User: The target is a DUF4833 domain-containing protein from Flavobacterium.

Target sequence: MAQKDCNAYRNGKFKLVDAASKTTYLIERKGKLQTESIVGTSDKLDFIVNWIDDCTYSLTPTPKTQEFLKSDLVVYTKIIGINAKELVLVTYIKDVPNSEIEMKVQIID

Starting nanobody, numbered sequentially: QVQLQESGGGLVQAGGSLRLSCAASGNIFLLAYMGWYRQAPGKEREFVAAIDMRGNTDYADSVKGRFTISRDNAKNTVYLQMNSLKPEDTAVYYCASGDGSYWGQGTQVTVSS

Co-folded model of the target and the binder:
């Protein structure tokens, strides 16, 4: 595990391959906006990014994304690992036990 | 895209019980609000029950008091406990996520009189 310098990744482009669903997600974080898209579809989810500490941010769905998801739940993400090729993330929902999910995203720009 | 796999359907006598399961995988946001719909032959698909990640539930009036939705967030699995089943509950039951844009293949529930 490289020492965490999370500030370098406040902006960027990332790829998540979910092997179980055989789905590739493209993630772009730029300023206070994160856009997630599913390769091969027109689905696009927009989130408002709020950084809570150097390595932790929340994602709040925009009103349009809330309608699509039927949810206004805010997801918190903590960067727990960084190397040249990927970020290791933990996502969770505040005050919901057993909501933590660890994932790895490839850094693509 | 979300993968949703229903199981637990079958044939049961009126007054009996069945427990449906929906194993889900995919983007956490798409799985934040999940539920069950059903469709009987010749009828429109109708809402049955839904649950969010905080455990807030919603039910169609026709199933309140008889059906209970629950979820296990660690397994991304949603359950529908169906008690006091009636022949009118006969339908294909579909697990769904979000606004209903993603759903599984369905599981048949048949309640004999």
């Amino acid at each position: 595990m490289a020492q965490k310098d999370c500030n370098a990744y406040r902006n960027g482009k990332f790829k998540l391959v979910d092997a179980a669903s055989k789905t590739t997600y493209l993630i772009e974080r730029k300023g206070k906006l994160q856009t997630e898209s599913i390769v091969g579809t027109s689905d696009k989810l927009d989130f408002i990014v709020n950084w809570i500490d150097d390595c932790t941010y929340s994602l709040t769905p925009t009103p349009k994304t809330q309608e699509f998801l039927k949810s206004d739940l805010v997801v918190y993400t903590k960067i727990i690992g960084i190397n040249a090729k990927e970020l290791v993330l933990v996502t969770y929902i505040k005050d919901v036990p057993n909501s933590e999910i660890e994932m790895k995203v490839q850094i693509i720009d | 895209q979300v993968q949703l796999q229903e199981s637990g359907g079958g044939l049961v006598q009126a007054g009996g019980s069945l427990r449906l399961s929906c194993a889900a995988s995919g983007n956490i946001f798409l799985l934040a609000y999940m539920g069950w719909y059903r469709q009987a032959p010749g009828k429109e698909r109708e809402f049955v029950a839904a649950i969010d990640m905080r455990g807030n539930t919603d039910y169609a009036d026709s199933v309140k008091g008889r059906f209970t939705i629950s979820r296990d967030n660690a397994k991304n699995t949603v359950y529908l406990q169906m008690n006091s089943l009636k022949p009118e509950d006969t339908a294909v039951y579909y697990c769904a996520s979000g606004d209903g844009s993603y759903w599984g293949q369905g599981t048949q529930v048949t309640v004999s009189s």

All structures and binding outcomes here are computed predictions, not measurements.

Can N27R+F29Y be regarded as beneficial for engaging the target?

Advisor: Yes, the predicted benefit is large, and this candidate becomes the incumbent. In CDR1, R27 replaces a hydrogen bond to target E36 with a salt bridge and reaches beyond target Y25 to L16 and M103. Y29 keeps target F47 and L69, trades L59 and V75 for L45, and hydrogen-bonds to E36. Better pairing with that acid may help, though neither mutation is tested alone.

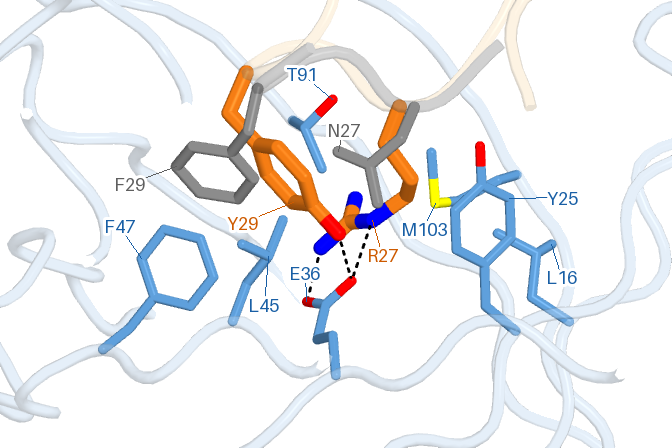
N27R+F29Y near target Y25, E36 and F47, with old side chains gray, new ones orange and target residues blue. In every panel, a dashed line is a polar contact in that particular model; the text follows the consensus of the predictions, so the two can differ.

User: Is I28M likely to strengthen binding?

Advisor: No, it probably weakens it. The binder's I28 lies against target V75, T91, Y92, I93 and I101. Methionine loses Y92, and R27 slips off target M103. Branched isoleucine may fit this largely hydrophobic patch better than a flexible chain.

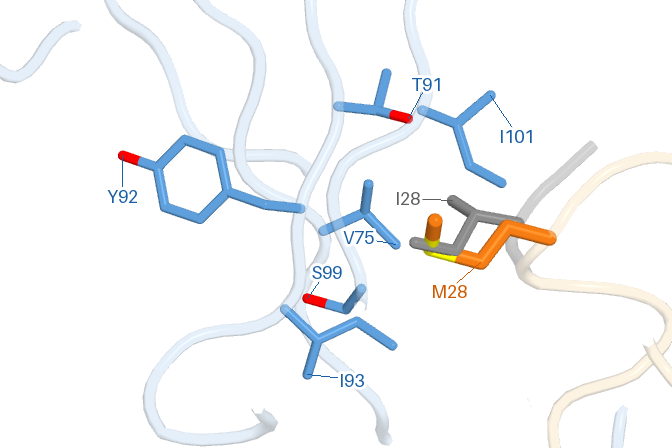
I28M beside target V75, Y92, I93 and I101.

User: Does Y33L+G98Y reduce affinity?

Advisor: Yes, predicted affinity decreases. Y33 in CDR1 rests on target K70, whereas leucine finds no steady partner. In CDR3, tyrosine at 98 only grazes the target, as glycine did, so the added bulk seems to offer little compensation.

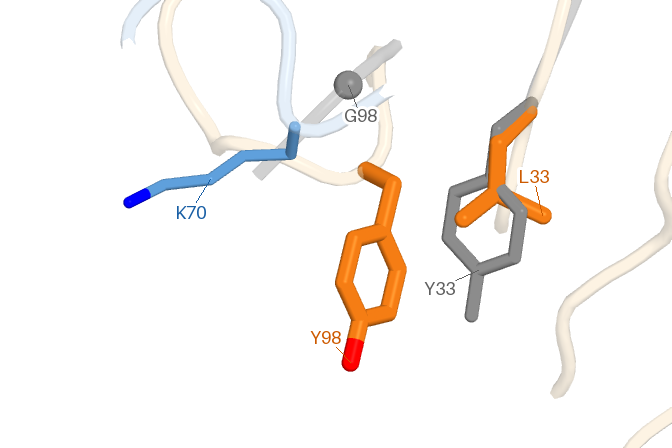
Y33L+G98Y near target K70, with the old binder overlaid on the new pose.

User: Which binds more tightly, R27Y+Y102H or the incumbent?

Advisor: The incumbent, by a wide predicted margin. Y27 keeps arginine's neighbors but makes only a hydrogen bond to target E36. In CDR3, H102 gives up tyrosine's contact with target F68 and hydrogen bond to D43, touching S21 instead as the pose shifts. Either loss could be responsible.

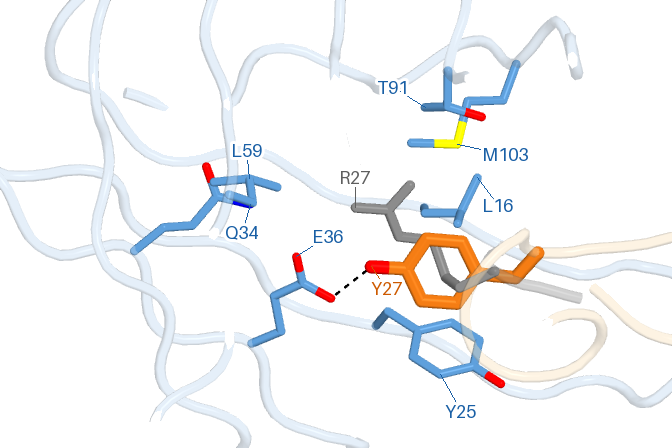
R27Y near target L16, Y25, E36 and M103.

User: How does Y29A+Y33W bind compared with the incumbent?

Advisor: Far more weakly, in the prediction. Alanine abandons Y29's contacts with target E36, L45, F47 and L69, while tryptophan fails to hold target K70. Emptying a hydrophobic site is plausibly costly, but the two effects cannot be separated.

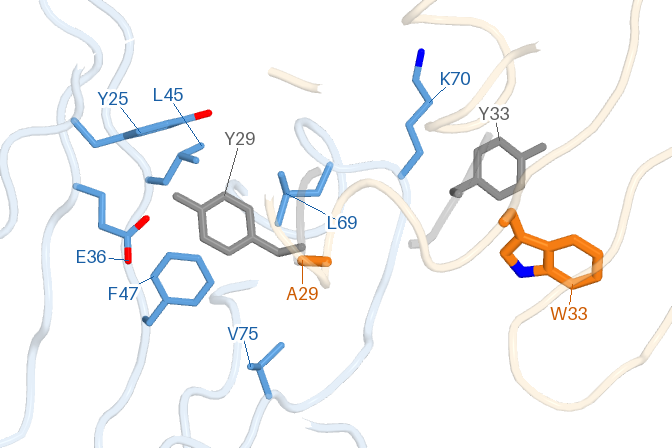
Y29A+Y33W near target E36, F47, L69 and K70.

User: Is R27K+G98T beneficial for engagement?

Advisor: No, it is predicted to be strongly detrimental. Lysine retains the charge but none of R27's steady contacts, including the salt bridge to target E36. T98 hydrogen-bonds to the backbone of target L69, where glycine hardly touched. The binder adopts a different pose, so this is no clean comparison of lysine with arginine.

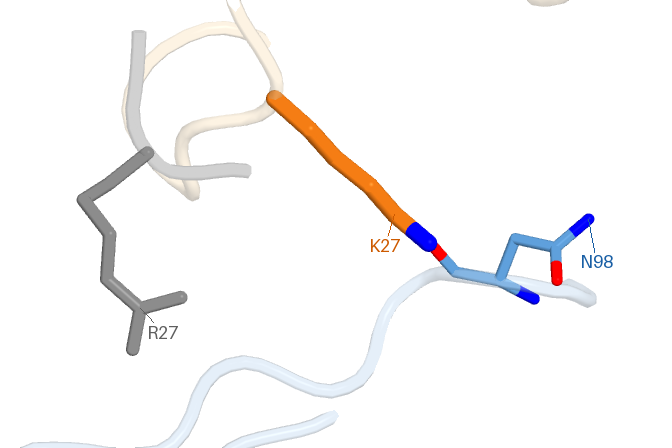
R27K and target N98, with the old binder overlaid on the new pose.

User: Is A32L likely to strengthen binding?

Advisor: Yes, likely, and it joins the incumbent. Alanine at this CDR1 position just brushes target S71 and L73. Leucine settles against both and reaches target I93, probably burying hydrophobic surface that a methyl group leaves uncovered.

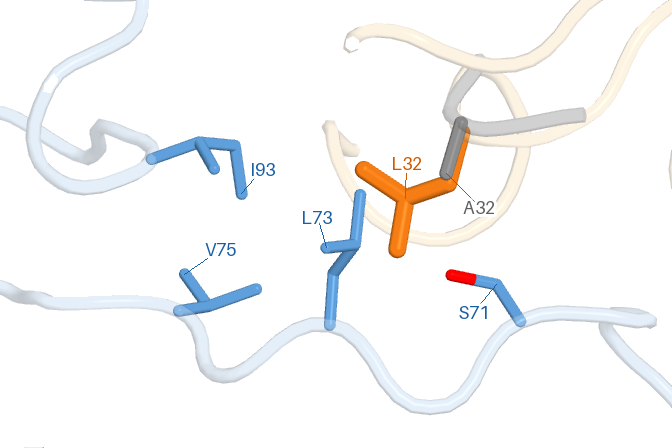
A32L beside target S71, L73 and I93.

User: Does Y33N reduce affinity?

Advisor: Yes, affinity is predicted to fall. Asparagine still touches target K70 and adds a hydrogen bond to its backbone. However, the binder's D99 loses K70, Q3 loses target S21, and R27 loses target M103. The new bond apparently cannot replace a ring lying along the lysine.

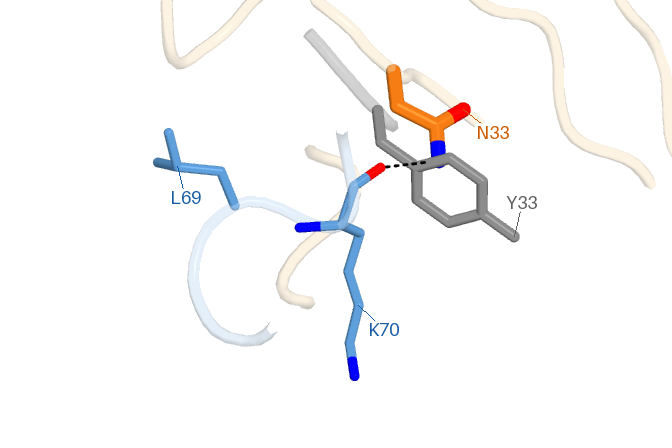
Y33N beside target L69 and K70.

User: Compare I28T+Y102F with the incumbent: which binds more tightly?

Advisor: The prediction heavily favors the incumbent. The candidate has no reliable pose, so its contacts are unknown. Threonine would bring polarity to I28's hydrophobic patch, and phenylalanine lacks the hydroxyl for hydrogen bonding to target D43. Either might matter.

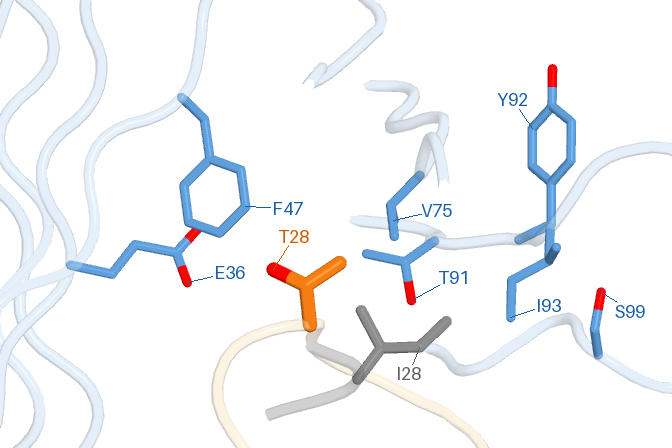
I28T with target V75, T91, Y92 and I93.

User: Describe how Y33R binds relative to the incumbent.

Advisor: Its modelled binding is much weaker. Arginine touches target K70 as tyrosine does, and the binder's Q3 loses target S21. Those contacts hardly explain so large a drop, but repulsion between arginine and lysine might.

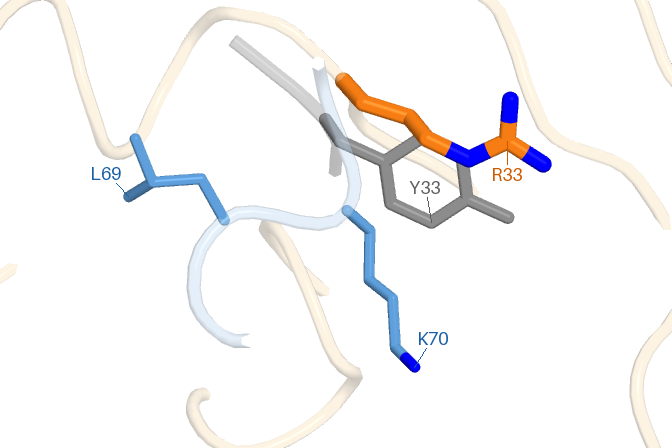
Y33R beside target L69 and K70.

User: Can Y29M be considered beneficial?

Advisor: No, it is predicted to be inconsequential, so Y29 stays. Methionine drops the hydrogen bond to target E36, keeps F47 and L69, and adds V75, while R27 loses target L16. This suggests that hydrophobic filling matters more here than the ring or hydroxyl.

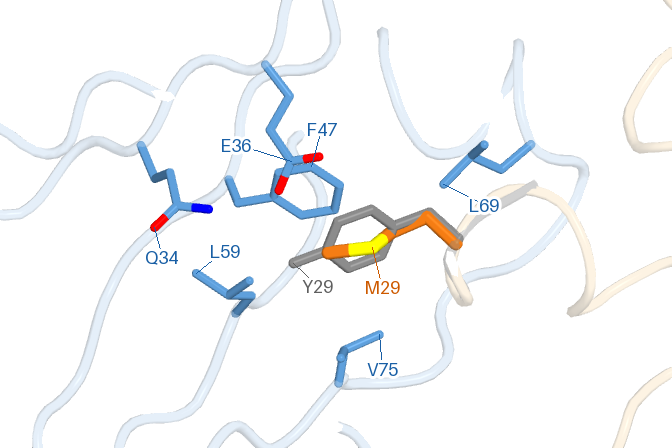
Y29M among target E36, F47, L69 and V75.

User: Is Y102W likely to strengthen binding?

Advisor: Yes, likely, and the candidate becomes the incumbent. Tryptophan preserves the hydrogen bond to target D43 and the contact with F68, while extending to I38, L45 and L69. The binder's V2 also gains a backbone hydrogen bond with target S21. The larger ring seems to cover more hydrophobic surface while still supplying a donor.

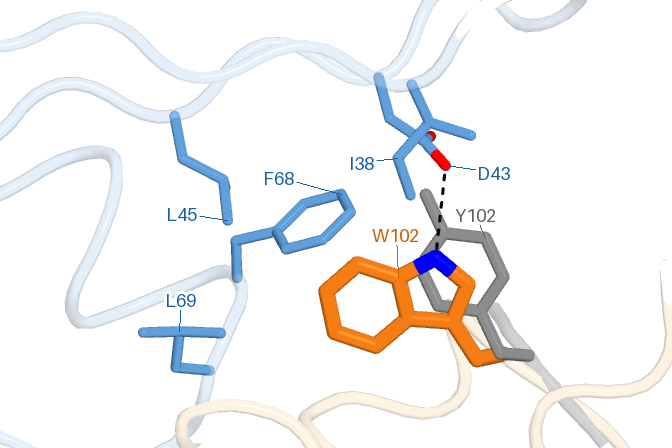
Y102W among target I38, D43, L45, F68 and L69.

User: Does Y29Q lower affinity?

Advisor: Yes, computed affinity decreases. Glutamine touches target F47, L69 and V75, as methionine did, but loses tyrosine's contact with L45. The binder's V2 and Q3 also lose their hydrogen bonds to target S21 and Y25. Since similarly sized methionine is tolerated, a polar amide probably suits this oily site poorly.

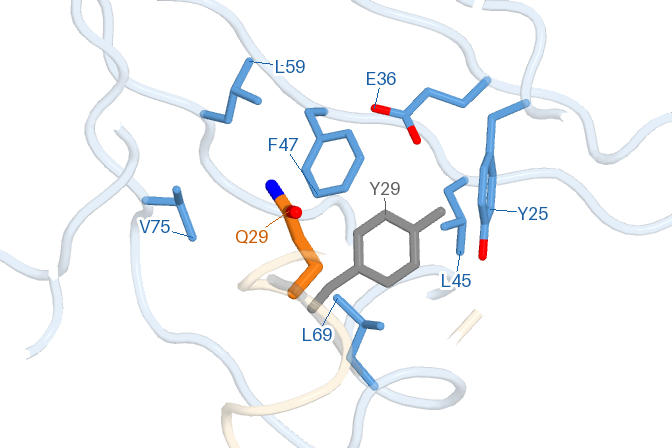
Y29Q near target L45, F47, L69 and V75.

User: Which is the tighter binder, G26L+I28L or the incumbent?

Advisor: The incumbent, according to the prediction. In CDR1, L26 presses against target D18, which glycine only skims, and L28 loses target V75. The binder's S25 switches its hydrogen bond from target D18 to Y25, and the V2 and Q3 hydrogen bonds disappear. Crowding at 26 or poorer fit at 28 could explain it.

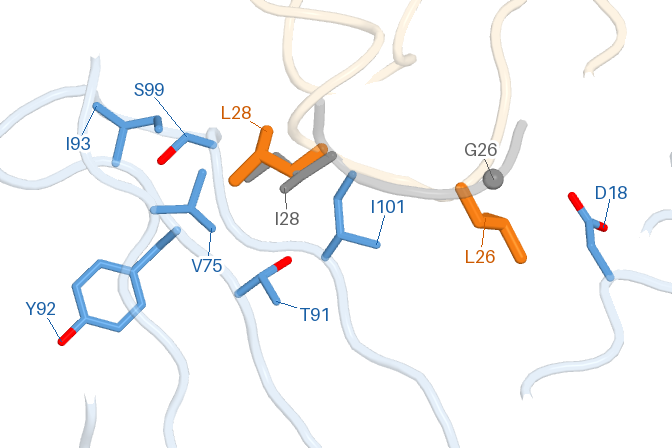
G26L+I28L near target D18, V75, I93 and I101.

User: How does R54T compare with the incumbent?

Advisor: It is expected to bind about equally and is not kept. In CDR2, arginine makes only glancing contact with target L73, and threonine with target V96, so the position seems peripheral.

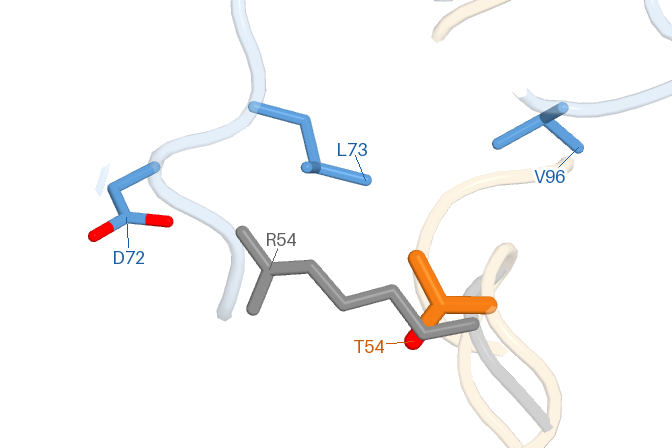
R54T near target D72, L73 and V96.

User: Is G26L+L31S beneficial for engagement?

Advisor: No, it is predicted to be detrimental. L26 again meets target D18, now with a backbone hydrogen bond too, while S31 loses leucine's faint contact with target I101. The hydrogen bonds from the binder's V2, Q3 and S25 are disrupted as before. That repetition casts suspicion on G26L, although it never appears alone.

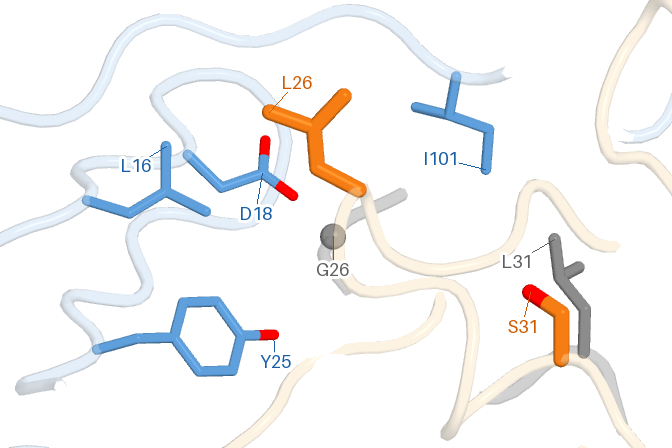
G26L+L31S near target D18, Y25 and I101.

User: Which design is best overall, and what does this target want?

Advisor: The best is N27R+F29Y+A32L+Y102W, with a confidently modelled interface and far better predicted binding than the starting nanobody.

Final sequence: QVQLQESGGGLVQAGGSLRLSCAASGRIYLLLYMGWYRQAPGKEREFVAAIDMRGNTDYADSVKGRFTISRDNAKNTVYLQMNSLKPEDTAVYYCASGDGSWWGQGTQVTVSS

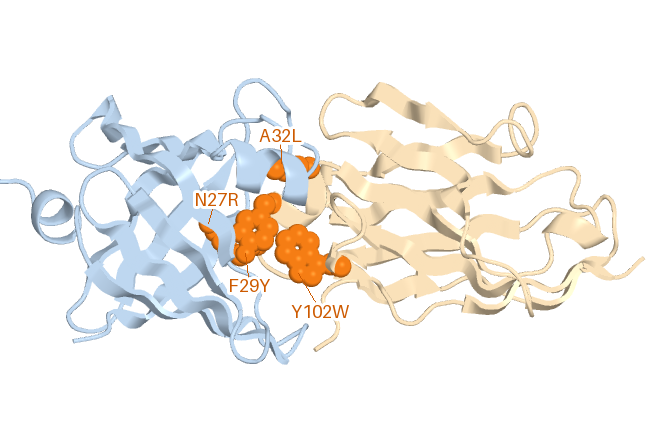
The final complex, with the target pale blue, the binder pale orange and the mutated side chains as orange spheres.

The predictions favor an interface carried mainly by CDR1. They prefer arginine at 27, pairing with target E36, and isoleucine at 28, against target V75, Y92, I93 and I101. Position 29 suits a large hydrophobic residue, tyrosine or methionine, against target F47 and L69. Leucine at 32 reaches target I93, and tyrosine at 33 lies on target K70. In CDR3, tryptophan at 102 combines hydrophobic coverage with a hydrogen bond to target D43.

The predictions disfavor methionine at 28, glutamine at 29, and asparagine or especially arginine at 33. On the weaker evidence of paired mutations, they also favor keeping glycine at 26 and 98, and avoiding alanine at 29 or smaller rings at 102.